# Fitting a helical minibinder to an HPt domain

How can a binder cover oily side chains while accommodating the charges beside them? This site on an HPt domain-containing protein poses that problem, with leucine, isoleucine and phenylalanine lying among arginines and glutamates.

The target sequence: MRPVYDPGTLTELEGIFGRPRLMDLLDRLRTEIAQRLRAPASDRATLGHDAHTLLSVSGSLGFNELSGRCAEMERACLQGADLTRPLAAAQAAATNAIAAIEILRDRR

The starting binder, 84 residues long: MSRIGREVVQEFARVKVLILLLAADDPTDRNFDRVFDLFGARFAKYFIAKAAAQGEDLTAEIEEITRQAHRGIKAEFRRRVAAQ

Predicted structure:
């Protein structure tokens, strides 16, 4: 079981960018989730590209659960596999990521 | 390459797609350079200081890694703009 985010990654990024810039990056992840996953594209090529974008952005910010679920979704798109379970899993991970981002923004 | 140099390479690889997304808001070379510099300057400052705290002057190594990342990520940026 993966944690929603890696605290060590976020601590290092805060040291590099400062808290205001890190919060802006987390807000960008929320925007990308809303655009690409809450209203997912109907065609596999676009959905697969959106999954790749999300796995990279979320992974760069330490959101490894969401990143992994998006990688599974991208694989299903590329292989022509059933999307029901991978999409639902990615959407569930995204809900957890958004909740965690709201908590992180509210601290200090 | 030093251990810290490998960390810098890894950090640029980690944020590559994020840099490209942010640059796409205004897809010009000028805006790409501005966006990249926000990451590159901060990474360079942070890791040069980290190396100095460990008794190493890695300024030249980290600056070269930054130049290589800038070139590589900018090439991908230009490919994405050309494909639109």
């Amino acid at each position: 079981m993966r944690p929603v985010y890696d605290p060590g990654t976020l601590t290092e990024l805060e040291g590099i960018f400062g808290r205001p810039r890190l919060m802006d990056l987390l807000d960008r992840l929320r925007t990308e989730i809303a655009q690409r996953l809450r209203a997912p594209a109907s065609d596999r090529a676009t959905l697969g590209h959106d999954a790749h974008t999300l796995l990279s952005v979320s992974g760069s910010l330490g959101f490894n659960e969401l990143s992994g679920r998006c990688a599974e979704m991208e694989r299903a798109c590329l292989q022509g596999a059933d999307l029901t379970r991978p999409l639902a899993a990615a959407q569930a991970a995204a809900t957890n990521a958004i909740a965690a981002i709201e908590i992180l923004r509210d601290r200090r | 390459m030093s251990r810290i140099g490998r960390e810098v390479v890894q950090e640029f690889a980690r944020v590559k797609v994020l840099i490209l997304l942010l640059a796409a808001d205004d897809p010009t070379d000028r805006n790409f350079d501005r966006v990249f510099d926000l990451f590159g300057a901060r990474f360079a400052k942070y890791f040069i200081a980290k190396a100095a705290a460990q008794g190493e002057d890695l300024t030249a190594e980290i600056e070269e890694i930054t130049r290589q990342a800038h070139r590589g990520i900018k090439a991908e940026f230009r490919r994405r703009v050309a494909a639109q």

All structures and binding outcomes here are computed predictions, not measurements. Each design makes swaps in the template, meaning the best binder so far.

## The helical contact face

What does Leu22Tyr + Arg42Tyr + Tyr46Trp do to the interaction? Binder Leu22 rests on target Arg28, binder Arg42 hydrogen-bonds to the backbone of target Phe17, and binder Tyr46 covers target Gly15 and Ile16. The predicted interaction loosens greatly, and no reliable pose emerges. The new rings may crowd the interface, but no single swap can be blamed.

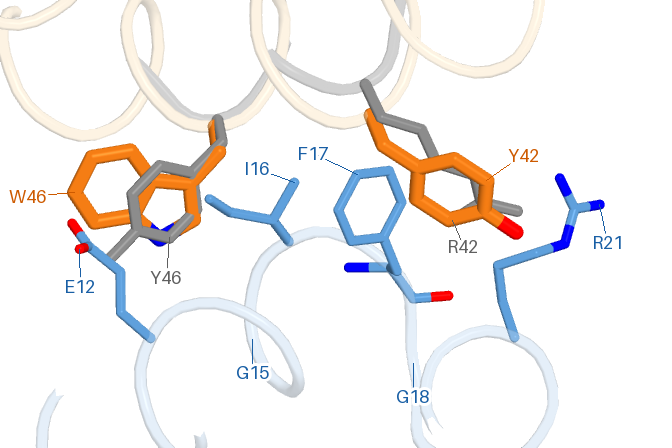
Arg42Tyr and Tyr46Trp overlaid on the template near target Gly15, Ile16 and Phe17, with old side chains gray, new ones orange and target residues blue. Dashes in these pictures mark polar contacts in a single prediction; the discussion ignores those that don't recur across predictions.

Will Val15Ile + Leu18Lys + Leu22Gln let the binder engage more strongly? The original residues respectively graze target Ser60, touch target Leu25 and lean on target Arg28. No, predicted engagement is far weaker, with no dependable placement. Making two leucines polar plausibly costs hydrophobic packing.

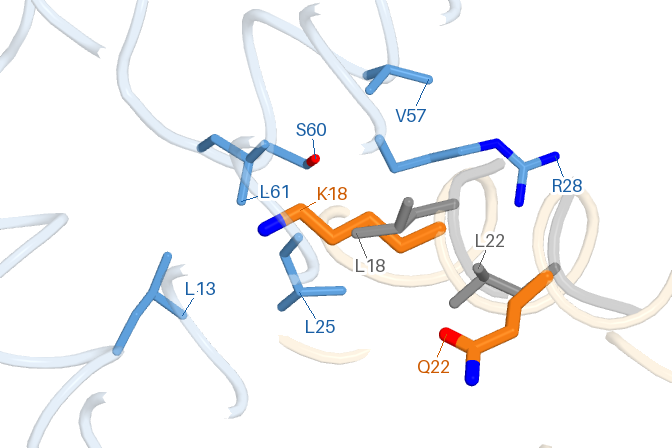
Leu18Lys and Leu22Gln overlaid on the template near target Leu25, Arg28 and Leu61.

Binder Asp25 forms a salt bridge with target Arg28. Is the Asp25Gln design predicted to bind more strongly? No, it appears to bind far more weakly, and its pose is uncertain. Glutamine can hydrogen-bond but is neutral, suggesting that the charge matters.

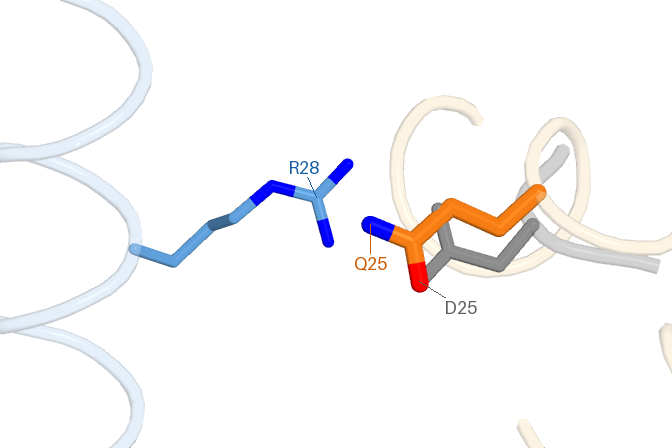
Asp25Gln overlaid on the template beside target Arg28.

## The third helix

Can Ala82Arg, at a position without steady target contact, be regarded as beneficial? No, it is predicted to be inconsequential. The arginine finds no lasting partner either, probably because it is too distant. Binder Leu18 loses contact with target Leu25 at no evident cost.

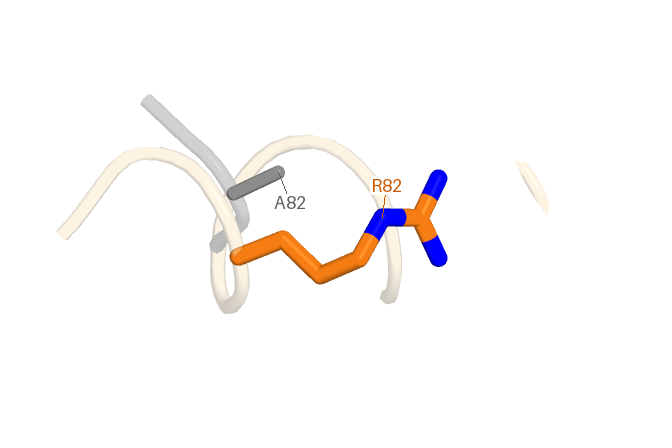
Ala82Arg, with no target residue close enough to draw.

## Around the target's serines

Binder Val17, in helix 1, sits against target Ser56. Following Val17Pro, how does the binder compare with the template? It is predicted to bind far better and becomes the template. Proline keeps that contact, while binder Arg14 gains a salt bridge to target Glu12 and a hydrogen bond to the backbone of target Ser60. Binder Leu18 shifts from target Leu25 to target Ser60. Proline often disrupts helices, but here a local bend may seat its neighbors better.

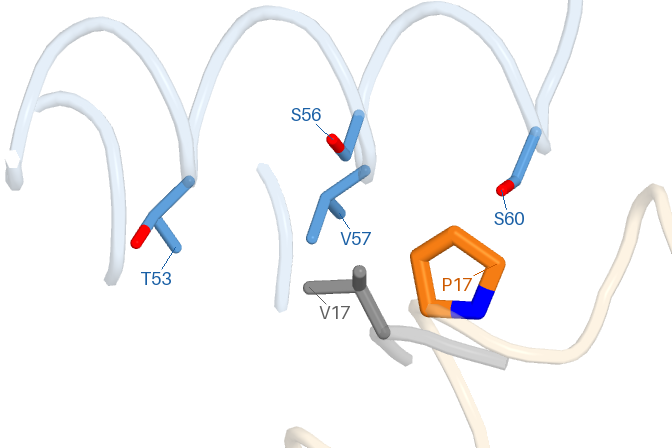
Val17Pro beside target Thr53, Ser56, Val57 and Ser60.

Is binding worse or better with Glu11Asp + Arg14Glu + Arg42Val? Binder Glu11 lies near the like-charged target Glu12, which binder Arg14 pairs with while also holding target Leu13 and Ser60. Binder Arg42 hydrogen-bonds to the backbone of target Ile16 and Phe17. Predicted binding is far worse, without a trustworthy pose. Turning a salt bridge into repulsion is one likely contributor.

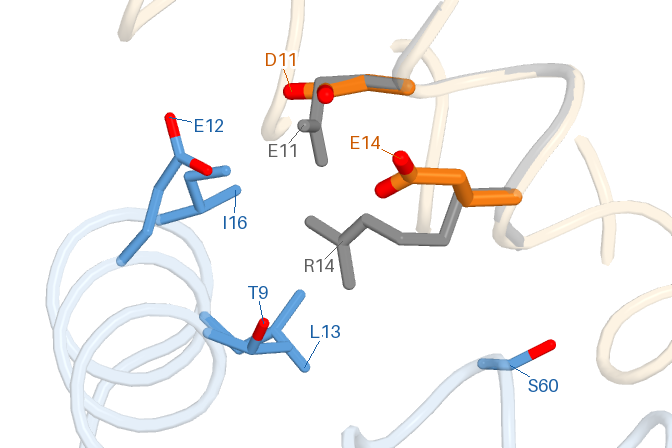
Arg14Glu and Glu11Asp overlaid on the template near target Glu12, Leu13 and Ser60.

## The hydrophobic patch and its charged borders

What does Leu18Tyr + Phe39Lys + Arg42Lys do to the interaction? Binder Leu18 touches target Ser60 and Leu61, while binder Phe39 and Arg42 meet target Phe17. The modelled interaction loosens sharply, leaving no clear arrangement. Crowding at position 18 or a buried charge at 39 could be responsible.

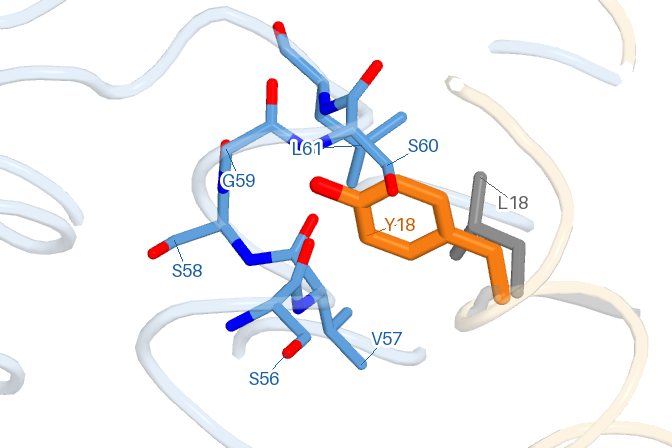
Leu18Tyr overlaid on the template near target Val57, Ser60 and Leu61.

Will Tyr46Leu, replacing the helix 2 ring over target Gly15 and Ile16, strengthen engagement? No, computed engagement is much weaker, and the binder cannot be reliably placed. Leucine remains hydrophobic but may lack the reach or flat surface to cover this spot.

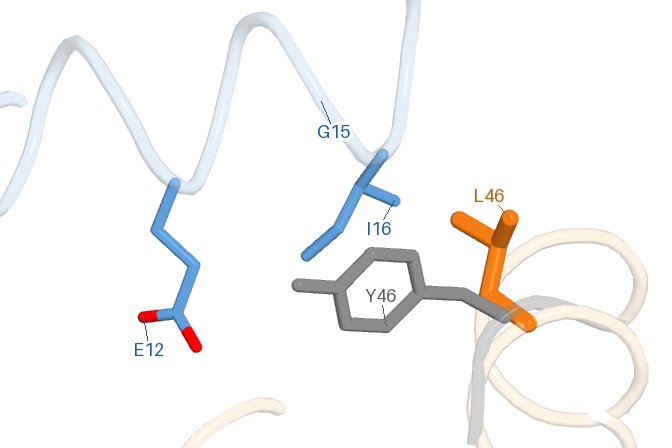
Tyr46Leu overlaid on the template near target Gly15 and Ile16.

Is Asp25Leu, replacing the acid paired with target Arg28, predicted to bind more strongly? No, it appears much weaker, with no convincing pose. Polar and oily neutral replacements both fare badly, which points to the salt bridge.

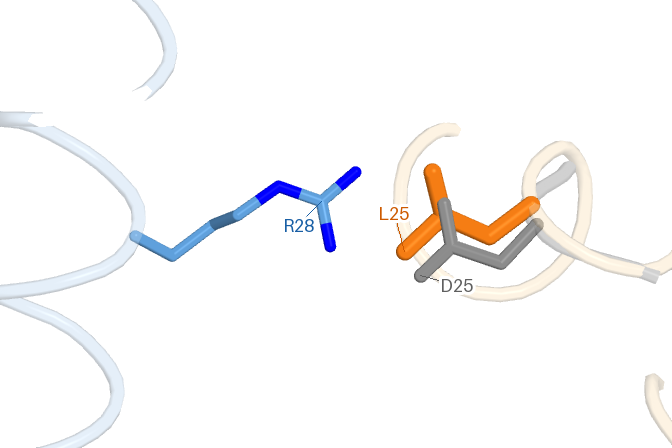
Asp25Leu overlaid on the template beside target Arg28.

Can Glu11Met, replacing the helix 1 acid near target Glu12, be regarded as beneficial? Yes, the predicted benefit is large, and the swap joins Val17Pro in the template. Methionine nestles against target Glu12 and Ile16, probably exchanging repulsion for packing. Binder Arg14 loses its salt bridge but gains contact with target Thr9 and a hydrogen bond to the backbone of target Gly59. Binder Arg42 adds packing against target Ile16.

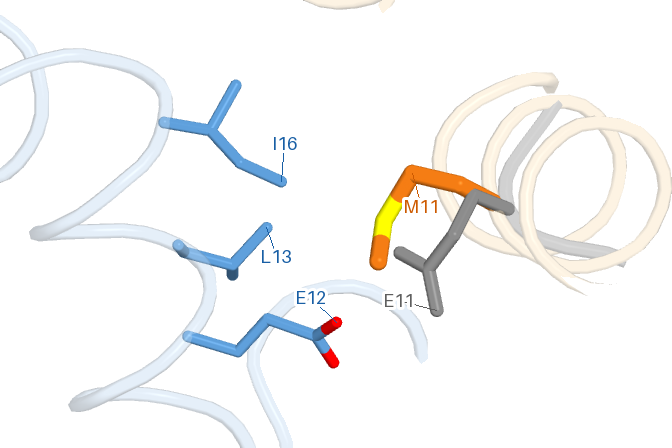
Glu11Met beside target Glu12, Leu13 and Ile16.

Following Leu18Ala + Leu21Val + Phe47Ile, how does the binder compare with the template? Binder Leu18 meets target Ser60 and Leu61; binder Leu21 meets target Arg28, Glu32 and Val57; binder Phe47 meets target Ile16. It is expected to bind far worse, and its placement is unresolved. Shrinking all three side chains probably leaves gaps.

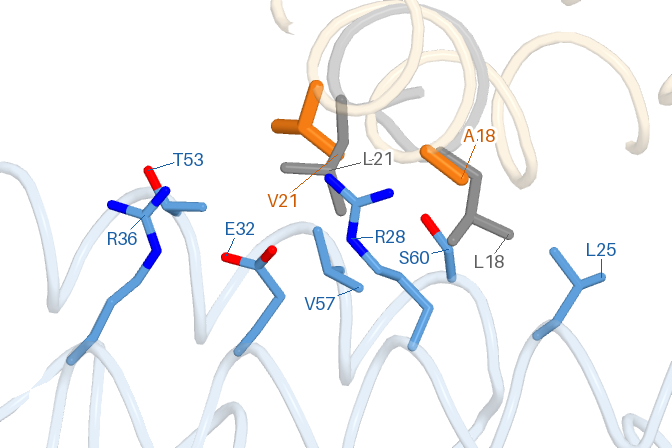
Leu21Val and Leu18Ala overlaid on the template near target Arg28, Glu32, Val57 and Ser60.

Is binding worse or better with Glu7Arg + Leu38Ala + Arg42Pro? Binder Glu7 lies near target Glu12, and binder Leu38 brushes target Phe17 and Arg21. Binder Arg42 touches target Ile16 and Phe17, hydrogen-bonding to the former's backbone. Predicted binding is better, and all three swaps enter the template.

Binder Arg7 now forms a salt bridge with target Glu12, binder Ala38 remains marginal, and binder Pro42 keeps only the packing against target Phe17. Binder Phe39 reaches target Leu25, while binder Met11 loses both contacts. The charge reversal plausibly helps, though no design isolates it.

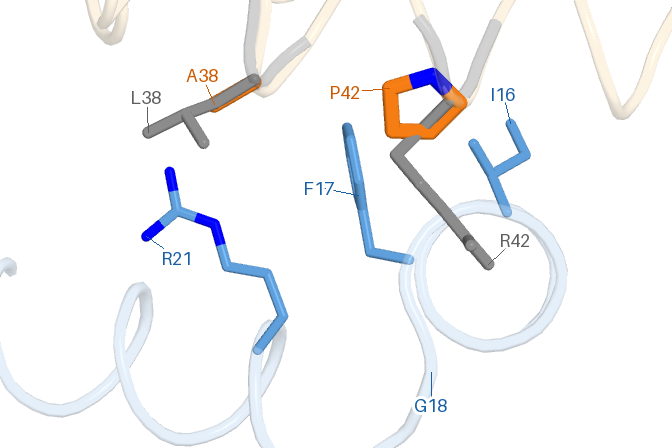
Arg42Pro and Leu38Ala near target Ile16, Phe17 and Arg21.

## Along the second helix

Binder Ala38 only skims target Phe17 and Arg21. What does Ala38Ser do to the interaction? Nothing notable; the predicted interaction holds, and the template stays. Serine makes the same glancing contacts, so its hydroxyl probably adds little.

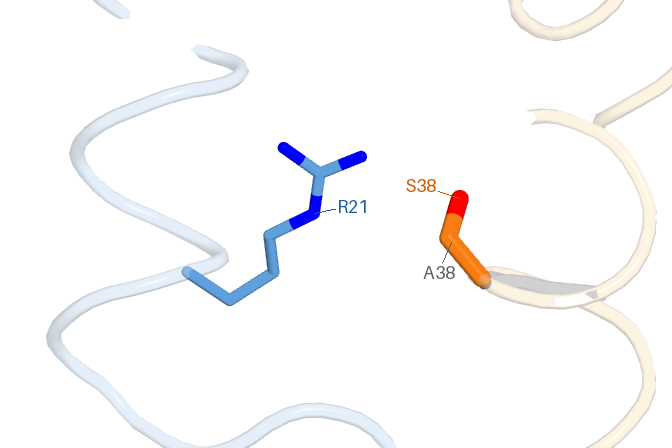
Ala38Ser near target Arg21.

Will Phe43Trp, enlarging the ring against target Ile16 and Phe17, let the binder engage more strongly? No, it is predicted to engage far less strongly. Tryptophan keeps both partners, but binder Arg14 loses its hydrogen bond to the backbone of target Ser60, and binder Tyr46 leaves target Gly15. The extra bulk may push the binder out of position.

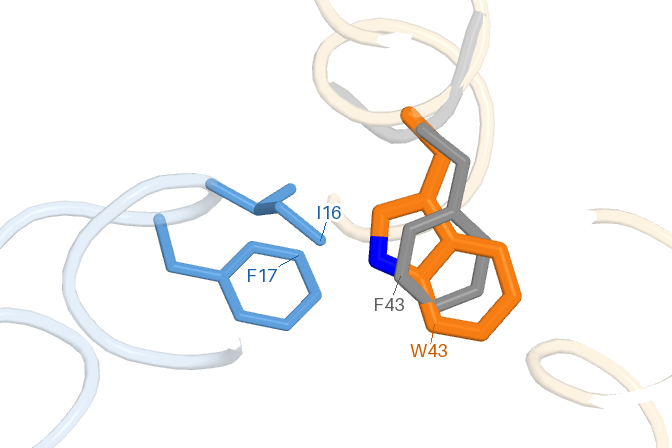
Phe43Trp against target Ile16 and Phe17.

Binder Tyr46 still covers target Gly15 and Ile16. Is Tyr46Arg predicted to bind more strongly? No, it appears comparable, and tyrosine stays. Arginine retains only target Ile16, while binder Met11 regains target Glu12. A long side chain with a flat tip may supply coverage that leucine cannot, though leucine was tried on an earlier template.

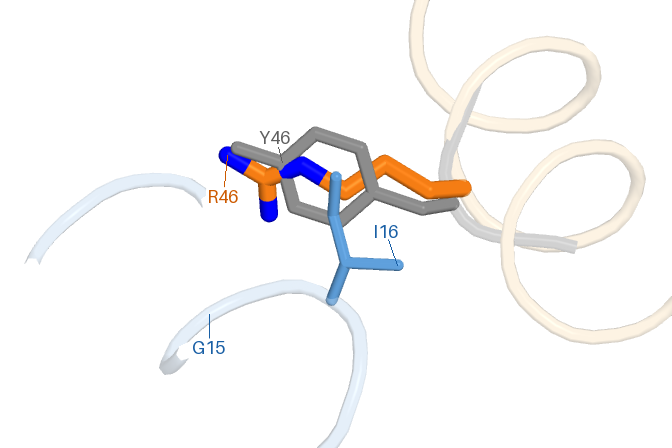
Tyr46Arg beside target Gly15 and Ile16.

## The flank of the first helix

Binder Gln10 has no persistent target partner. Can Gln10Glu be regarded as beneficial? No, it makes little predicted difference and is not kept. Glutamate also lacks steady contact, which probably explains why its charge is tolerated.

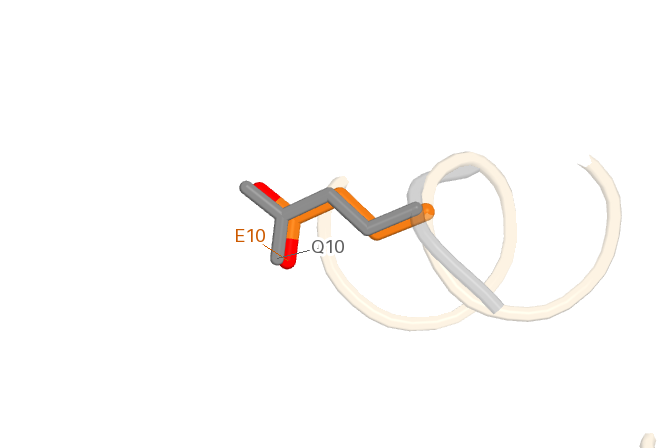
Gln10Glu, with no target residue near enough to draw.

## The whole interface

The best design carries Glu7Arg + Glu11Met + Val17Pro + Leu38Ala + Arg42Pro. Its interface is confidently modelled, and it is predicted to bind far better than the start.

Its sequence: MSRIGRRVVQMFARVKPLILLLAADDPTDRNFDRVFDAFGAPFAKYFIAKAAAQGEDLTAEIEEITRQAHRGIKAEFRRRVAAQ

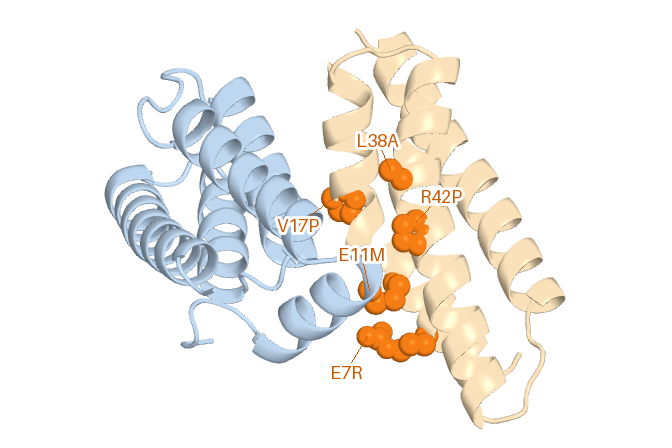
The final complex, with the target pale blue, the binder pale orange and side chains that differ from the start as orange spheres.

What does this target want? The predictions favor a closely fitted hydrophobic center. Binder Phe39, Phe43, Tyr46 and Phe47 gather around target Ile16 and Phe17, while binder Leu18, Leu21 and Leu22 supply packing from helix 1. Position 43 prefers phenylalanine to tryptophan, and position 46 accepts tyrosine or arginine but not leucine. Support for the others comes only from contacts and combined swaps.

Around that center, the predictions favor binder Asp25 opposite target Arg28, Pro17 against target Ser56, and Arg14 bonding to the backbone of target Gly59 and Ser60. Near target Glu12, they favor methionine at binder position 11 and, less certainly, arginine at 7. Binder positions 10, 38 and 82 tolerate the swaps tried. The predictions argue against placing acids near target Glu12, neutralizing binder Asp25, or broadly changing the size or polarity of the central packing residues.